The target is a LuxR family transcriptional regulator from an Actinomycetota bacterium, possibly just one domain of it.

Target sequence: MPHDPLPTHGITGEDHESKVRSLSETDRAILGRIAEGDSDAQVAEAVFLNLQTVRNHVSGLLRTFDCTNRTQLALAVVHDRYRRADKENNNSPFG

Starting binder sequence: MKKEEAIEIIKELIEKAENNEKIKELVEDRFDDLKEFVESGDFSDLSEEGFIAVIAVLAKQIKNELSEEQKKDFEELLEEILEKIA

Computed backbone of the complex, before any changes:
């Protein structure tokens, strides 16, 4: 009989775009700054929040994306932006 | 890009940074996480352009903690490593 256990691979990777769409505007702005290499202090100035509030938002983002630290979070965002398969789908209007 | 090529690049960057104590600490702190990410297998569909973008992000994090003179040394190190790859 066929074996079940395929599966879990695509769920995490494909869910990144859905997770980004579910973020608040504040969290999305913070995530974009992290993906540019900004420090917590630079993020705080850019989004007009104090440093501790930014750290709290970053902790929530780490949990949402299953990341351990800011470096992994930045990696996940940059990885999603530079996937080559998406270019072909975006440029093709069916044909 | 191939996982093995990415790991080799990361190892070479860490090795060359050993000549500068401050740069060594910052590079190891950031690029060990990148190495673990690459080794986990989730890295397999990243283009060469995407890998360069990741390095640029980590490099900015490191440069934020360096003096102007140390930034120049670190930037020269990066150029040597990336040029040999390209």
């Amino acid at each position: 009989m066929p074996h079940d256990p395929l599966p879990t691979h695509g769920i995490t990777g494909e869910d990144h775009e859905s997770k980004v769409r579910s973020l608040s505007e504040t969290d999305r702005a913070i995530l974009g700054r992290i993906a540019e290499g900004d420090s917590d202090a630079q993020v705080a100035e850019a989004v007009f929040l104090n440093l501790q509030t930014v750290r709290n938002h970053v902790s929530g983002l780490l949990r949402t994306f299953d990341c351990t630290n800011r470096t992994q979070l930045a990696l996940a965002v940059v990885h999603d932006r530079y996937r080559r398969a998406d270019k072909e789908n975006n440029n093709s209007p069916f044909g | 890009m191939k996982k093995e090529e990415a790991i080799e690049i990361i190892k070479e960057l860490i090795e060359k940074a050993e000549n500068n104590e401050k740069i060594k600490e910052l590079v190891e702190d950031r690029f060990d996480d990148l190495k673990e990410f690459v080794e986990s297998g989730d890295f397999s569909d990243l283009s060469e352009e995407g890998f360069i973008a990741v390095i640029a992000v980590l490099a900015k994090q490191i440069k934020n903690e360096l003096s102007e003179e140390q930034k120049k040394d670190f930037e020269e190190l990066l150029e040597e490593i990336l040029e040999k790859i390209a």

Every structure and binding outcome here comes from computer prediction, not laboratory measurement.

Is the F37M design predicted to bind better than the starting binder?

Prediction: No, the two are comparable, and the starting binder stays. In the binder's second helix, phenylalanine and methionine both rest against target L75, suggesting that this hydrophobic contact does not require an aromatic ring.

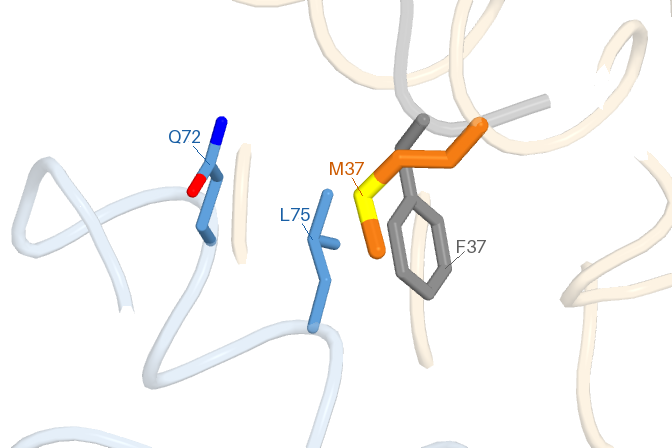
Binder mutation F37M near target Q72 and L75, with the old side chain in gray, the new one in orange and target residues in blue. Here and below, any dashes link polar atoms that lie close in one sampled model; the discussion ignores those that don't recur across predictions.

Is K60Y an improvement on the best design so far?

Prediction: No, it is a large step backward and is dropped. Binder K60, in the third helix, forms a salt bridge with target D38, hydrogen-bonds to the backbone of E36 and lies against G37. With tyrosine, no reliable bound arrangement emerges. Losing the positive charge that pairs with D38 is a plausible cause.

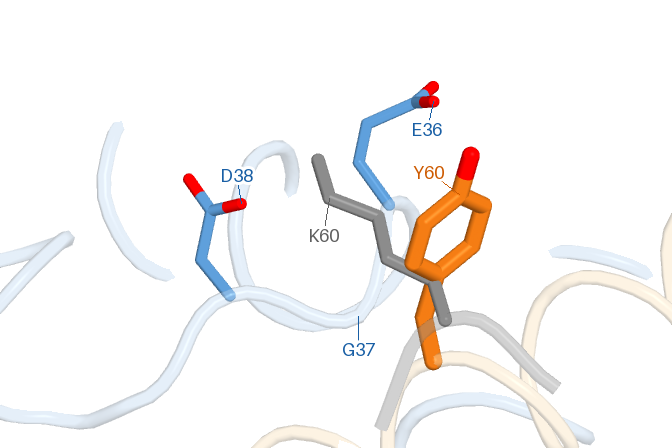
Binder mutation K60Y with target E36, G37 and D38.

Does D45G leave the binder better or worse at binding?

Prediction: Neither; binding looks about equal, so D45 stays. This binder loop residue only grazes target H79 and R83, and glycine makes no lasting contact. There seems to be little to lose.

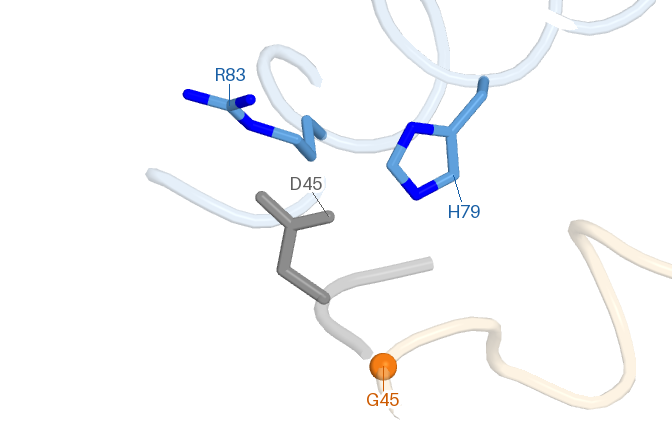
Binder mutation D45G with target H79 and R83.

In which direction does E49D push binding?

Prediction: It stays about level, and E49 remains. The glutamate, in the binder's third helix, leans on target Y82, which the shorter aspartate hardly reaches. That contact apparently contributes little.

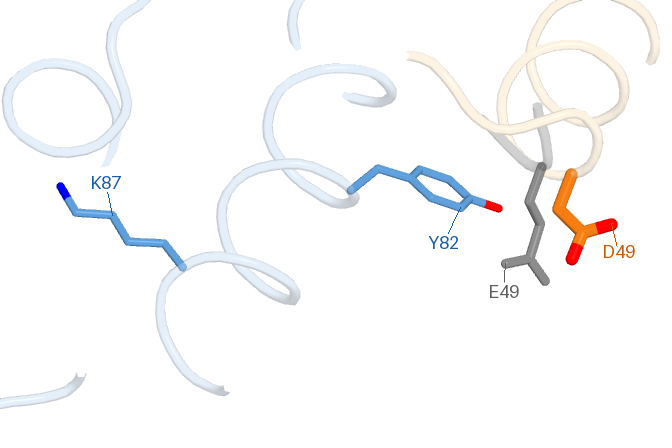
Binder mutation E49D with target Y82 and K87.

Is the Q61M design predicted to be the better binder?

Prediction: Yes, and it becomes the best design so far. Binder Q61, in the third helix, sits against target G37. Methionine keeps that contact and adds T71, whose methyl group may suit a flexible, nonpolar neighbor. The binder's loop also engages target Y82, through packing by L46 and hydrogen bonds from S47, so the gain may not be purely local.

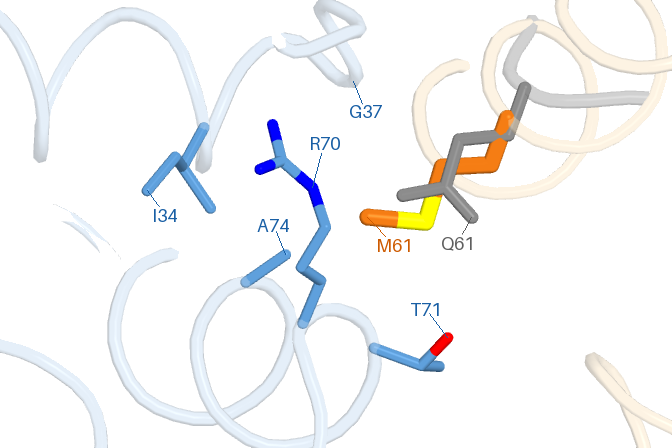
Binder mutation Q61M with target I34, G37, R70, T71 and A74.

Does F43L improve on the best design so far?

Prediction: No, it is on par and is not kept. In the binder's loop, F43 has no stable contact with the target and leucine merely brushes target H79, so the interface changes little.

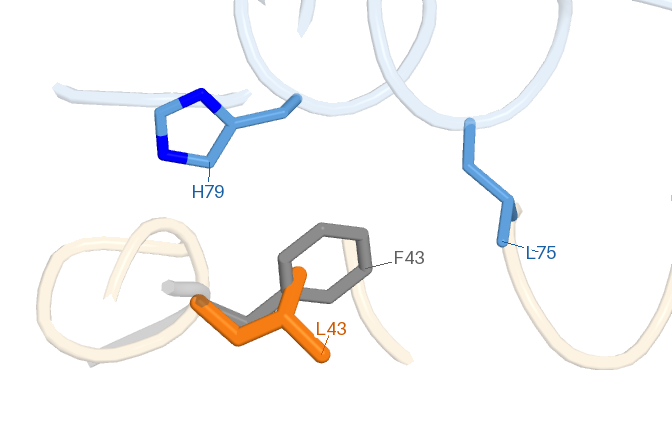
Binder mutation F43L with target L75 and H79.

Is binding better or worse with V54L?

Prediction: Better, and L54 is carried forward alongside M61. In the best design so far, this third-helix valine touches only target L75; leucine also reaches V78 and H79. Binder V57 gains contacts with target A35 and V78, and binder L58 with T71, although some loop contacts with target H79 and Y82 disappear. The extra carbon probably fills this largely hydrophobic patch more completely.

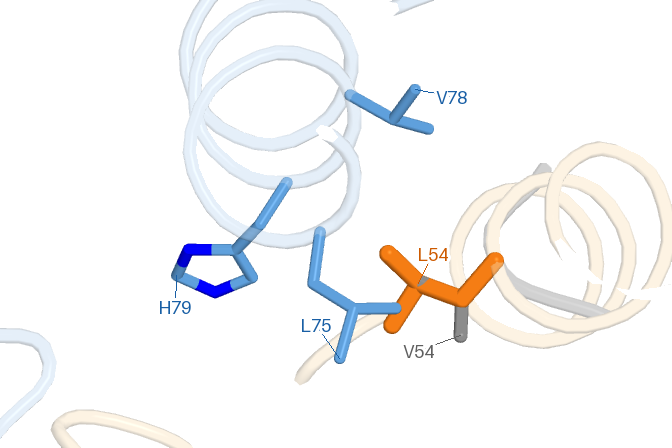
Binder mutation V54L with target L75, V78 and H79, the old binder overlaid on the new pose.

Which way do D29E, K35M and M61Q together push binding?

Prediction: Downward, so none is kept. Binder positions 29 and 35, in the second helix, make no sustained target contact before or after. At 61, glutamine still touches target G37 and hydrogen-bonds to T71, but lacks methionine's packing against R70 and T71. Binder R30 and L58 also lose interactions with T71. Undoing the helpful Q61M is the likeliest cause, though this design does not isolate it.

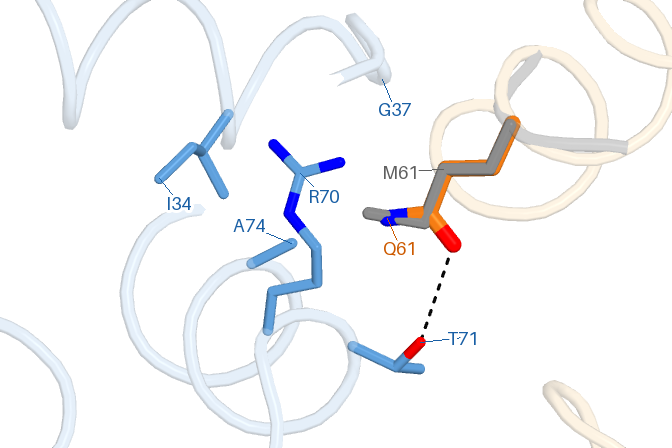
Binder mutation M61Q with target I34, G37, R70, T71 and A74.

Is the D33N design predicted to bind better than the best design so far?

Prediction: No, far worse, and it is set aside. Binder D33, in the second helix, hydrogen-bonds to target N69 and presses against T71. Asparagine is similar in size but uncharged, and here it scarcely meets N69. Binder F37 loses target L75 and H79, and binder L54 loses H79, while the loop gains contacts. The binder appears to settle differently, so the loss may reflect this particular arrangement more than a need for charge.

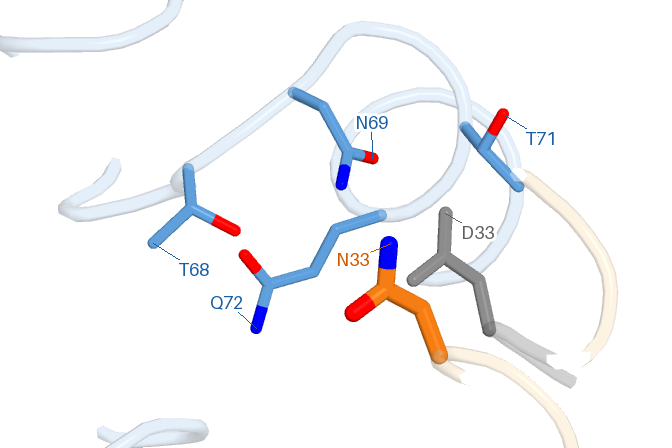
Binder mutation D33N with target T68, N69, T71 and Q72.

Is the combination of D33E, L54V and K72E an improvement?

Prediction: No, it is a step backward, and all three are discarded. The longer glutamate at binder position 33 hydrogen-bonds to target T71 instead of N69, and valine at 54 no longer reaches target H79. Binder position 72, in the fourth helix, stays off the interface. Elsewhere, binder R30 loses its hydrogen bond to target T71, L34 its contact with L75, and V57 its contact with A35. The result fits the earlier preference for leucine at 54, but the mutations' effects cannot be separated.

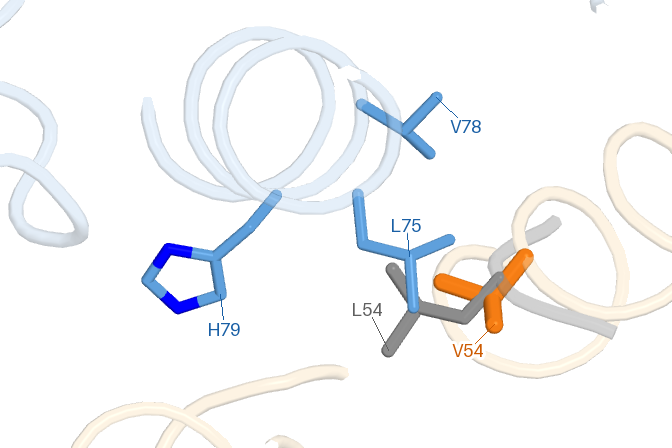
Binder mutation L54V with target L75, V78 and H79.

With E49M, is the binder expected to hold the target more tightly or more loosely?

Prediction: Neither; it looks about the same, and E49 stays. Methionine only skims target Y82, where glutamate rests against it. As with aspartate, loosening this contact seems to cost little, and removing the charge brings no evident benefit.

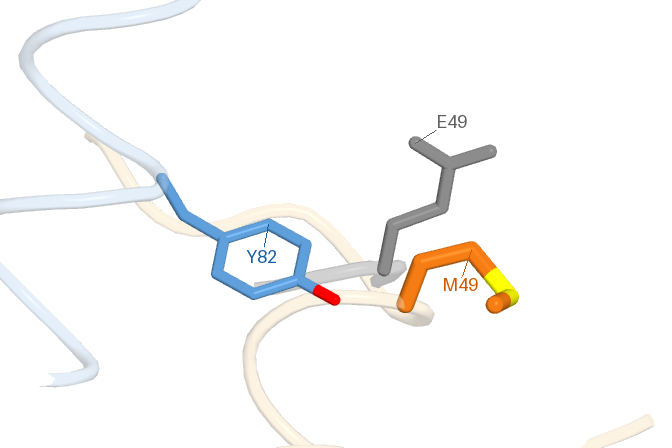
Binder mutation E49M with target Y82.

In which direction do R30H, D33N and F43Y together move binding?

Prediction: Upward, and all three join the best design so far. In the binder's second helix, H30 preserves arginine's hydrogen bond and packing with target T71. Binder N33 keeps aspartate's contacts with target N69 and T71 and adds a hydrogen bond to Q72, as suits an amide that can both donate and accept. In the loop, Y43 settles against target H79, where phenylalanine had no lasting contact. Binder S44 gains hydrogen bonds to H79 and binder L46 meets target Y82, though binder L58 loses T71.

No single mutation can take the credit. D33N alone is predicted to be far worse, so its effect evidently depends on one or both of its companions.

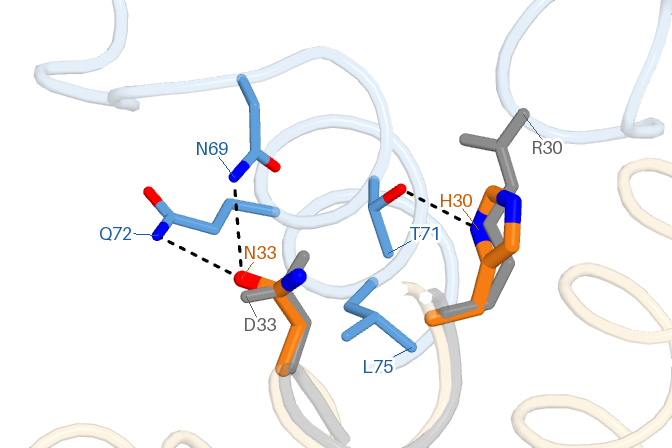
Binder mutations D33N and R30H with target N69, T71, Q72 and L75.

Is the design with D42S, Y43F and L54F predicted to be the better binder?

Prediction: No, it is far worse and is dropped. The mutated binder residues keep their partners: 42, in the loop, grazes target H79, 43 lies against it, and 54 touches target L75, V78 and H79. However, binder S44 and L46 lose their interactions with H79, even as binder M61 gains target T71. A bulkier ring at 54 or the missing hydroxyl at 43 might unsettle the loop, but neither is tested alone.

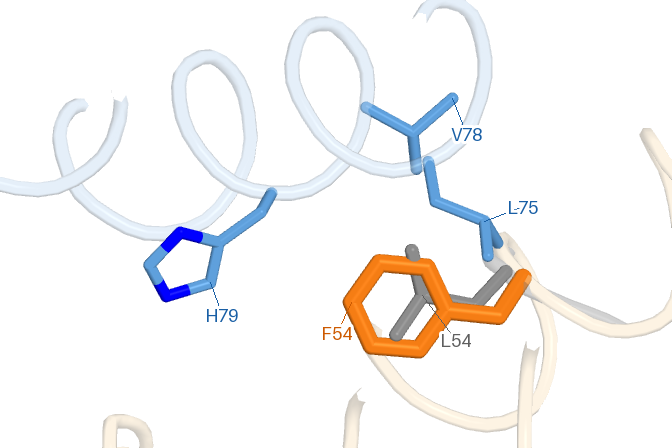
Binder mutation L54F with target L75, V78 and H79.

Does F74L improve on the best design so far?

Prediction: No, it is a large step backward, so F74 stays. Neither side chain at this position in the binder's fourth helix holds any contact with the target. Yet binder H30 loses its packing against target T71 and binder S44 its hydrogen bonds to H79, while binder M61 gains T71. Direct contacts cannot explain this; phenylalanine may support the binder's own fold.

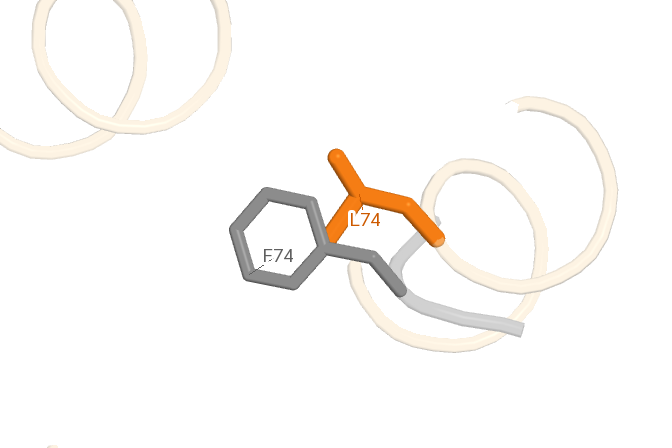
Binder mutation F74L, with no target residue close enough to be drawn.

Does E83A leave binding better or worse?

Prediction: Neither; it looks about equal, and the mutation is not adopted. This position in the binder's fourth helix is off the interface with either side chain, and its charge appears dispensable.

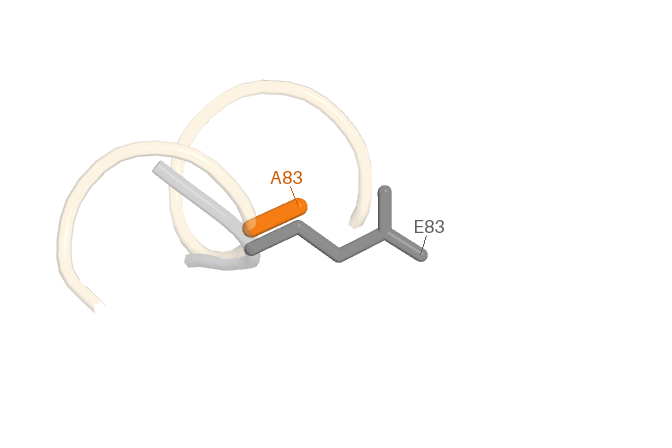
Binder mutation E83A, with no target residue near enough to be shown.

Which way does L34V push binding?

Prediction: Sharply downward, so L34 stays. Both side chains, in the binder's second helix, touch target L75. With valine, though, binder H30 loses its packing against target T71, binder Y43 leaves H79, and the backbone of binder S44 loses its hydrogen bond to H79; binder M61 gains T71. Valine is shorter and less favorable in helices, which may shift the surrounding interface.

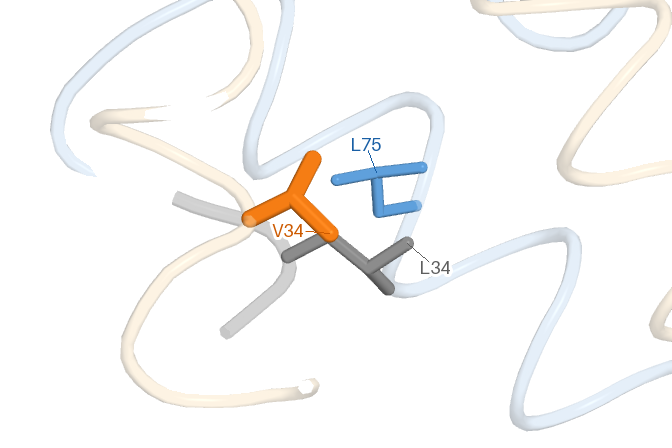
Binder mutation L34V with target L75.

The best design overall carries R30H, D33N, F43Y, V54L and Q61M. It is predicted to bind far better than the starting binder, with a confidently modelled interface.

Final binder sequence: MKKEEAIEIIKELIEKAENNEKIKELVEDHFDNLKEFVESGDYSDLSEEGFIALIAVLAKMIKNELSEEQKKDFEELLEEILEKIA

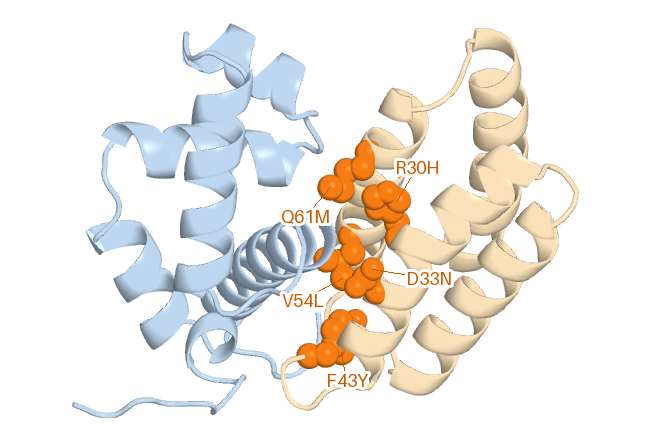
The whole final complex, with the target in pale blue, the binder in pale orange and side chains that differ from the start as orange spheres.

For this target, the predictions favor a hydrophobic center covering target L75, V78 and H79, with leucines at binder positions 34 and 54, supported by F37, V57 and L58. On one flank, they favor a positive K60 facing target D38 and a flexible, nonpolar M61 against G37 and R70. Around target N69, T71 and Q72, they favor hydrogen-bonding side chains, with binder H30 and N33 adopted together with Y43. That tyrosine, along with binder S44 and L46, holds the loop against target H79.

The predictions argue against tyrosine at binder position 60, valine at 34 or 54, D33N alone, and leucine in place of F74, even though that residue lies off the interface. Phenylalanine at 54 is suspect, though tried only in combination. Binder positions 37, 45, 49 and 83 tolerate the substitutions tried, with no predicted gain.